The target is a tetratricopeptide repeat protein from Nitrospira sp., or possibly one domain of it: MTIKNGDAPDNISCVNRLTIQDCLERLRQLTDTLALCPTDIITRCELAALLERLGQHEEALANWNAALSSQPNNLMAREGSARCRQWMGRSLQFPS

The starting design was a 93-residue minibinder: SNAEIDRAVDAFIQVVREEGLSRAEVAEAGNELVAAGGRLSEAEIRERVARVRVRLAGGNKEPLTEAELEQYRRLLRIMPQLQRMLEAEQAAQ

A model of the two together, with the target as the first chain:
């Protein structure tokens, strides 16, 4: 039986390469680091990337954009922001 | 459910703002909310916060900025879901 908790669009998508426990522990570690140093771009991008892997694109976008606020030319954050905006349903049916 | 988690997170954030919880108090009480999988009523949240504040009396009193609190709110909606998924995996073993 493969019944998942909650609706599929809101479910966290943990890939087979990461355990749920590893994801939760890593999220905790990254969040703690950013509480001490909110402008740590490396940690911010790691958090955004992990959220993206979990299918949490809105939250990932917020963190990619936070990285861009500190370092506008960061390539990883620019690419991450673009990916997340695309995933959030920007299609040819809904032009800007 | 996600709705239950959302209600618990919103209640927690309200308490943080009303009582002016410090960084340390938010982290510790937030960890309890995550460990419970977001299955705490507002009354239970206030009880946990009160106990955390007694335990941390005399500690760092620095409050979170609103930007920091918003970051925590976003993550507090995700981490309890992961906790529930972990519990479900463990129950299936």

The site was a mostly helical surface, where the target's I20, L24, L27, L47 and L51 offered hydrophobic contact alongside the polar R28 and T31. The binder laid helix 4 across it, from Y72 on the target's T31, through L75, I78, M79 and L82, to M85 and E89 on the target's I20. Binder helix 2 added hydrogen bonds, from R23 to the backbone of target A35 and from N31 to target R28. All structures and binding outcomes here are model predictions, and experiments might show otherwise.

The first candidate, the E68L mutant, was predicted to bind less avidly than the starting design, which remained the incumbent, or best design so far. In binder helix 4, E68 only grazed P38 in a target loop, whereas leucine settled against it. A hydrophobic side chain on a proline ring looks reasonable, so that contact does not explain the loss.

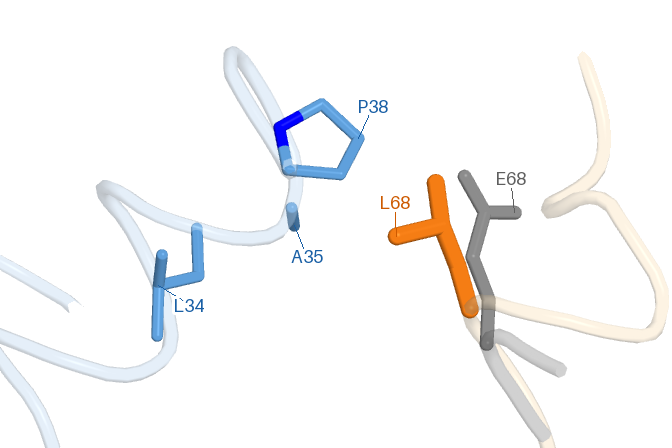
E68L is shown near target L34, A35 and P38, with the old side chain gray, the new one orange and the target's residues blue. These views use one predicted model apiece and draw its polar contacts as dashes; the text follows the consensus of the predictions, so the two can differ.

With N31D/Q83Y, the binder ranked far below the incumbent in predicted binding. Binder N31 had hydrogen-bonded to target R28, and Q83 had rested on target L24, but the mutant could not be placed reliably. Aspartate might seem a natural partner for arginine, yet the harm could have come from either mutation.

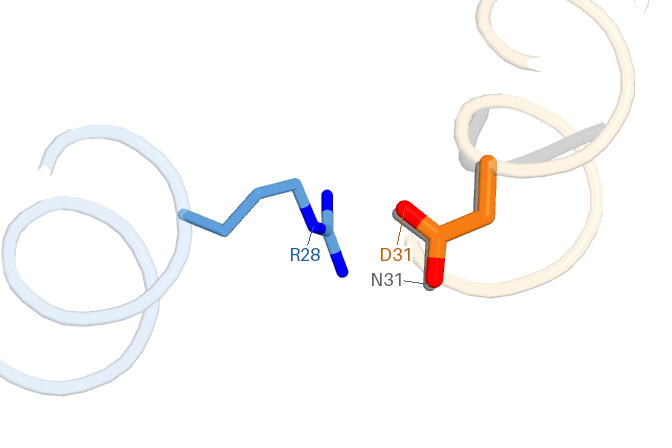
N31D is shown beside target R28, with the variant overlaid on the earlier design's pose.

When N31Y went into the binder alone, predicted affinity fell. Tyrosine still lay against target R28 but did not make asparagine's hydrogen bond, and binder E89 lost contact with target I20. The small amide probably offered a polar fit that the ring could not reproduce.

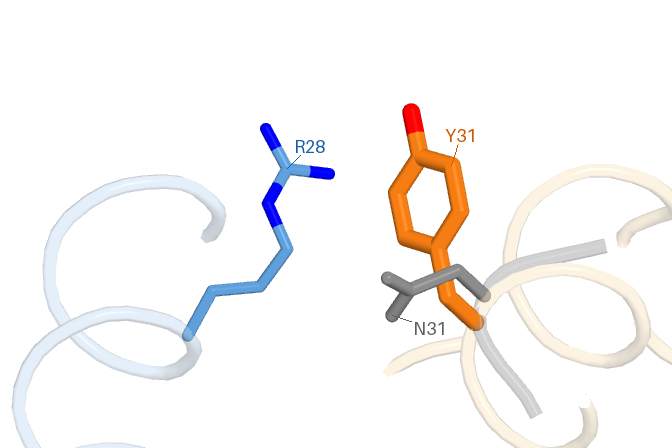
N31Y is shown beside target R28.

The G38A substitution enhanced computed affinity and was carried forward. This binder loop position made no lasting contact with the target before or after, and binder E89 slipped off target I20, so the contacts do not explain the gain. Alanine is less flexible than glycine and may have steadied the loop.

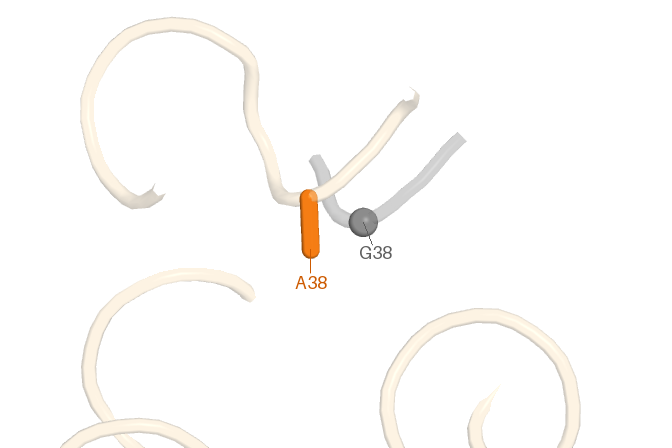
G38A is shown with no target residue close enough to draw.

Next came L86Y/E89W, which greatly underperformed the new incumbent in modelled binding. Near the end of binder helix 4, L86 had touched target Q21, while E89 had been hydrogen-bonding to the backbone of target R17. Tyrosine met target I20 instead, tryptophan found no steady partner, and binder L75 lost target L51. The two large rings may have disturbed the seating of the helix.

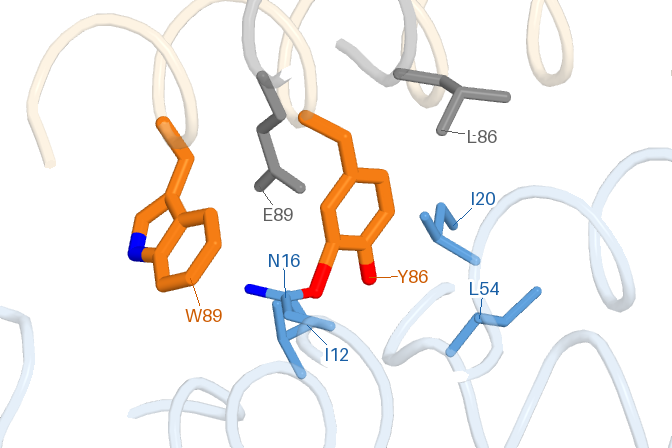
L86Y/E89W is shown with target I12, N16, I20 and L54, with the old binder overlaid on the new pose.

The I78V mutant was expected to bind far less avidly than the incumbent. I78, in the middle of binder helix 4, had pressed against target Q56 and E59. Valine is only one carbon smaller, yet no trustworthy complex emerged, suggesting that isoleucine's extra reach mattered.

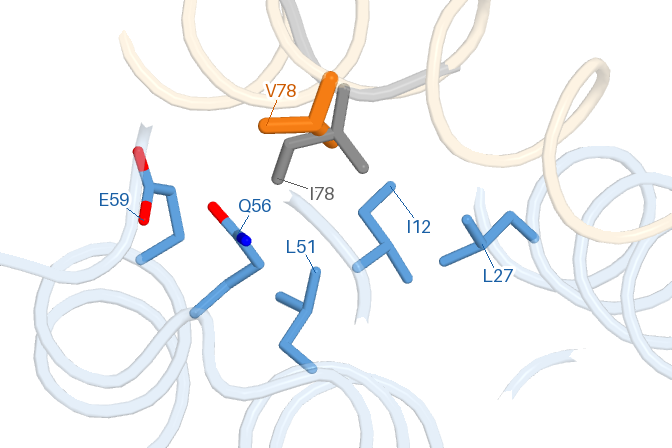
I78V is overlaid on the earlier design's pose, among target I12, L27, L51, Q56 and E59.

With A27V/M79Q, the binder ranked above the incumbent in predicted binding, and both mutations joined G38A. On binder helix 2, A27 had scarcely reached target D32 and A35, whereas valine packed against D32 and L36. On helix 4, glutamine kept methionine's contacts with target L24, L27 and R28 and added a hydrogen bond to T31, a plausible fit for a spot where hydrophobic and polar surfaces meet. Binder Y72 also gained target A35, and binder I78 gained target L27. Neither mutation was tested alone, so the credit belongs to the pair.

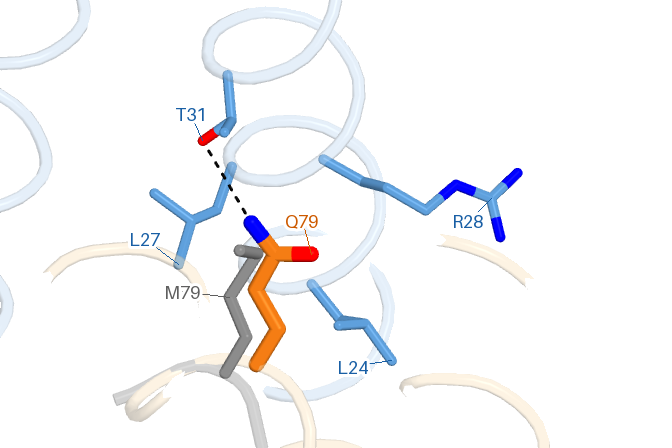
M79Q is shown with target L24, L27, R28 and T31.

When R23L was introduced, predicted affinity fell sharply. From binder helix 2, R23 had stretched along target A35, L36 and P38 while hydrogen-bonding to the A35 backbone. Leucine's side chain is shorter and cannot make that bond, which may be why the mutant had no convincing placement.

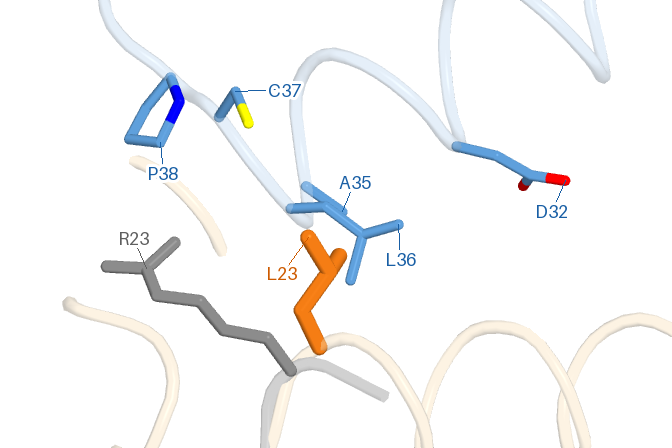
R23L is overlaid on the earlier design's pose, near target D32, A35, L36, C37 and P38.

The S1I/E68Y substitutions greatly reduced computed affinity. The binder's first residue had no stable target contact in either form. E68 by now rested on target P38, and tyrosine extended this to L34 and A35, with a hydrogen bond to the T31 backbone. However, binder R23 lost its bond to target A35 and its contact with P38, and binder V27 lost target L36. The ring may have gained its contacts at the expense of more valuable ones.

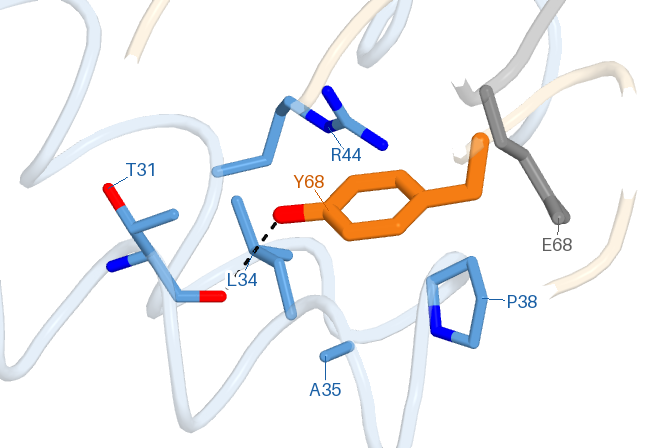
E68Y is shown with target T31, L34, A35, P38 and R44.

The candidate carrying V34M/E68F fell far short of the incumbent in modelled binding. V34, on binder helix 2, had only brushed target L24, while E68 had lain against target P38. The mutant's position was too uncertain to read contacts from. Crowding by another ring at 68 is plausible, though the methionine could also have been responsible.

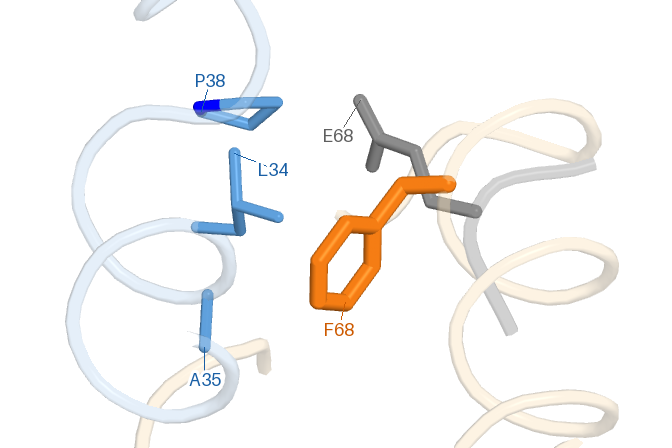
E68F is shown with target L34, A35 and P38.

The R23I mutant was predicted to bind much less avidly than the incumbent. Like leucine, isoleucine gave no dependable binding arrangement. Together these results suggest that a hydrophobic side chain could not replace arginine's long reach and its hydrogen bond to the backbone of target A35.

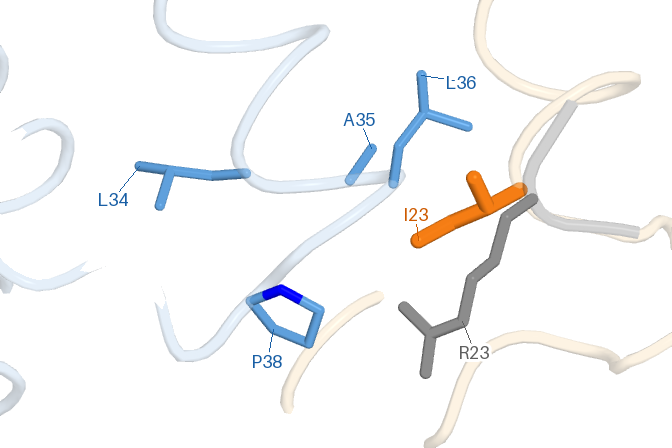
R23I is overlaid on the earlier design's pose, near target L34, A35, L36 and P38.

With E19Q/Q79R, the binder ranked roughly alongside the incumbent in predicted binding, and the incumbent stayed. Position 19, in binder helix 1, did not engage the target either way. Arginine at 79 kept target L27 and R28 but gave up L24 and the T31 hydrogen bond, while binder I78 lost target L27. Glutamine's hydrogen bond was apparently dispensable here.

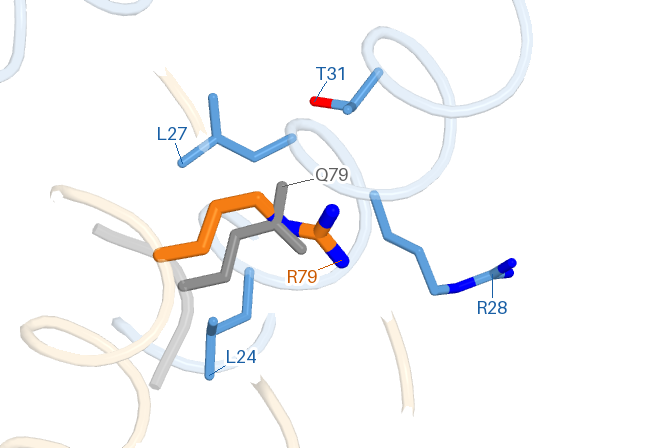
Q79R is shown with target L24, L27, R28 and T31.

When V34F/Q83M went in, predicted affinity dropped. Phenylalanine exchanged valine's faint touch on target L24 for contact with R28, and methionine sat on L24 as glutamine had. Binder L82 gained target L54, but binder Q79 lost target L27 and its bond to T31, and binder M85 lost target I20. The added bulk may have shifted helix 4.

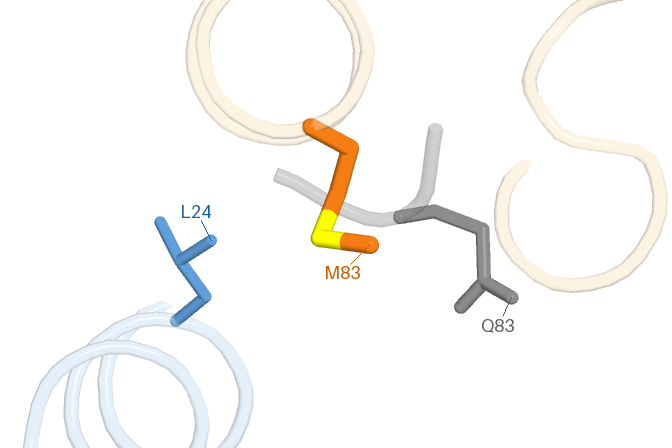
Q83M is shown beside target L24.

The L64I/E89D substitutions cut computed affinity severely. L64, in a binder loop, had only skimmed target A35, and binder E89 had been just as marginal on target I20. The mutant could not be positioned with confidence, a result that such light contacts and conservative mutations do not explain.

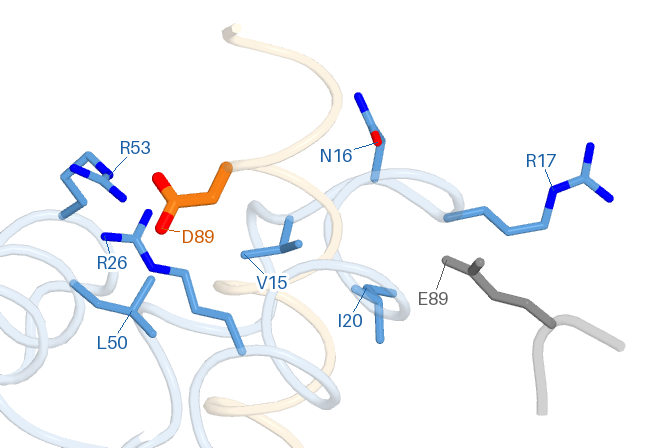
E89D is overlaid on the earlier design's pose, with target residues including N16, R17 and I20.

The candidate carrying Q79R/E89Y about matched the incumbent in modelled binding and was not kept. Arginine again held target L27 and R28 without L24 or the T31 bond. Tyrosine at 89 left the fringe of target I20 for N16 and R17, while binder R23 lost packing against target A35 and binder L75 lost target L51. Gains and losses may have cancelled.

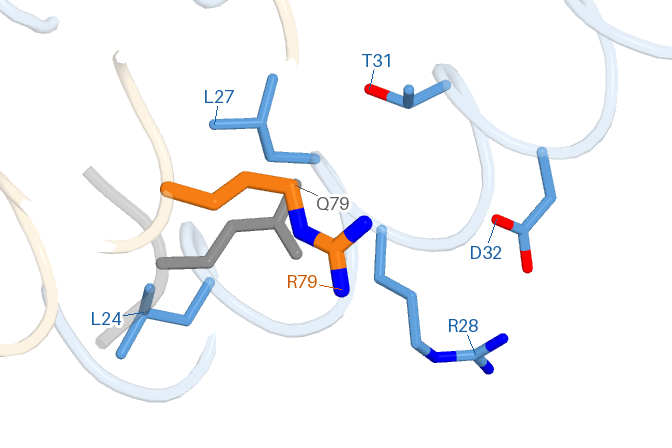
Q79R is shown with target L24, L27, R28, T31 and D32.

The Y72K/M85P mutant was expected to bind far less avidly than the incumbent. Binder Y72 had covered target T31 and A35, and M85 had met target I20, but the mutant yielded no reliable complex. Lysine lacks the broad ring, and proline tends to break a helix, so either could have undermined the binding face of helix 4.

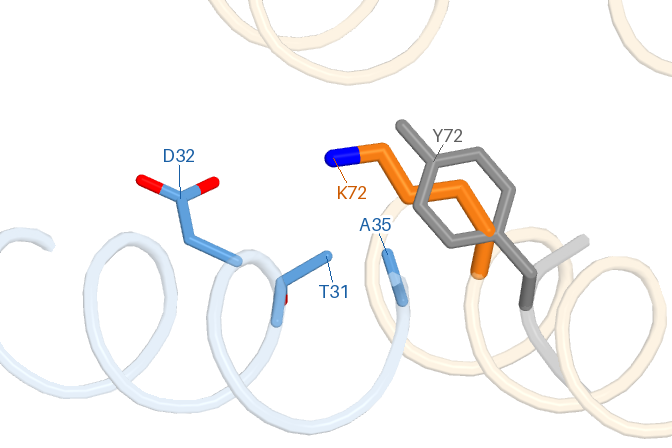
Y72K is shown with target T31, D32 and A35.

With P80A, the binder ranked above the incumbent in predicted binding and replaced it. Neither residue at 80 made sustained contact with the target, but binder Q71 gained a hydrogen bond to target N63. Proline lacks the backbone NH that helices use for hydrogen bonding, so alanine may have let helix 4 take a more regular shape.

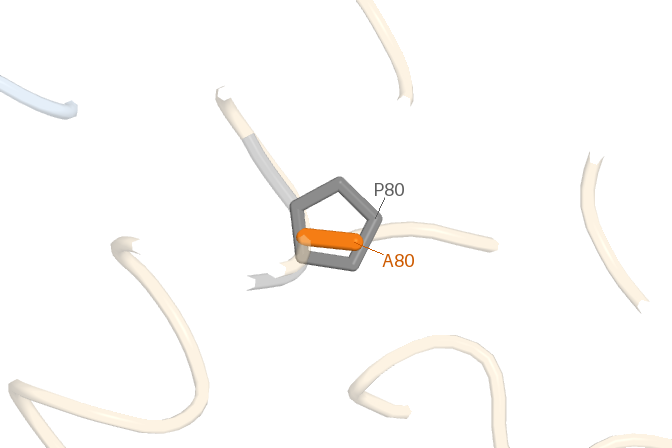
P80A is shown with no target residue near enough to draw.

When E68I/L75Q was put into this incumbent, predicted affinity fell. Isoleucine kept the contact with target P38, while glutamine kept target T31 and L47 but lost L51. Binder R23 moved its hydrogen bond from the backbone of target A35 to that of L36, binder L64 gained target A35, and binder Q79 bonded to the target's L27 backbone. Against that, binder Q71 lost its bond to target N63, and binder I78 lost target L27. A polar amide probably suited the target's leucines poorly, though E68I may also have hurt, as E68L had.

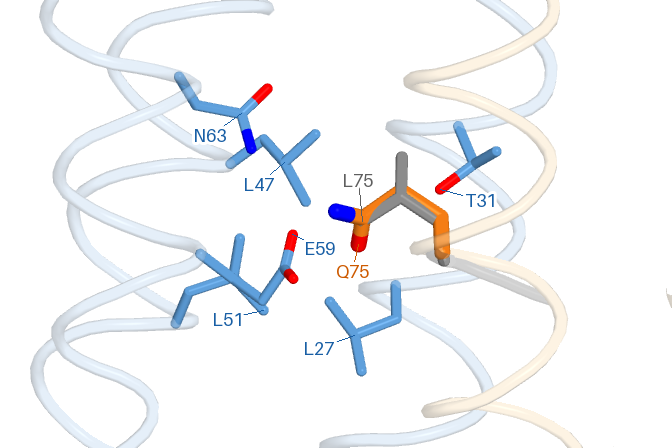
L75Q is shown with target L27, T31, L47, L51, E59 and N63.

The best design overall carried A27V/G38A/M79Q/P80A, had a confidently modelled interface, and ranked far above the start in predicted binding: SNAEIDRAVDAFIQVVREEGLSRAEVVEAGNELVAAGARLSEAEIRERVARVRVRLAGGNKEPLTEAELEQYRRLLRIQAQLQRMLEAEQAAQ

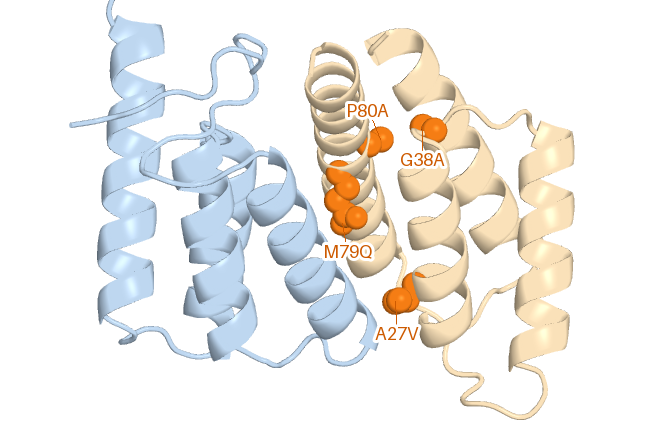
The final complex is shown with the target pale blue, the binder pale orange and the side chains that differ from the start as orange spheres.

For this target, the predictions favor a long helix with a largely hydrophobic face: binder Y72 on target T31 and A35, L75 against target L47 and L51, I78 on target L27 and Q56, and L82 and M85 around target I20. Polar residues complete that face, with binder Q71 hydrogen-bonding to target R44 and N63, and binder R74 forming a salt bridge with target E59. Binder position 79 accepts a long polar side chain, with glutamine and arginine faring similarly in the combinations tried.

On binder helix 2, they favor arginine at 23 to reach the target backbone, asparagine at 31 beside target R28 and D32, and valine at 27, at least as introduced alongside Q79. Away from direct contact, they prefer alanine to the binder's loop glycine at 38 and helical proline at 80.

The predictions argue against making the binder's R23 aliphatic, shortening I78, or replacing N31 with tyrosine or E68 with leucine. Less certainly, because these mutations came in pairs, they discourage rings at binder positions 68 and 86, extra bulk at 34, lysine at 72, a polar residue at 75 and proline at 85.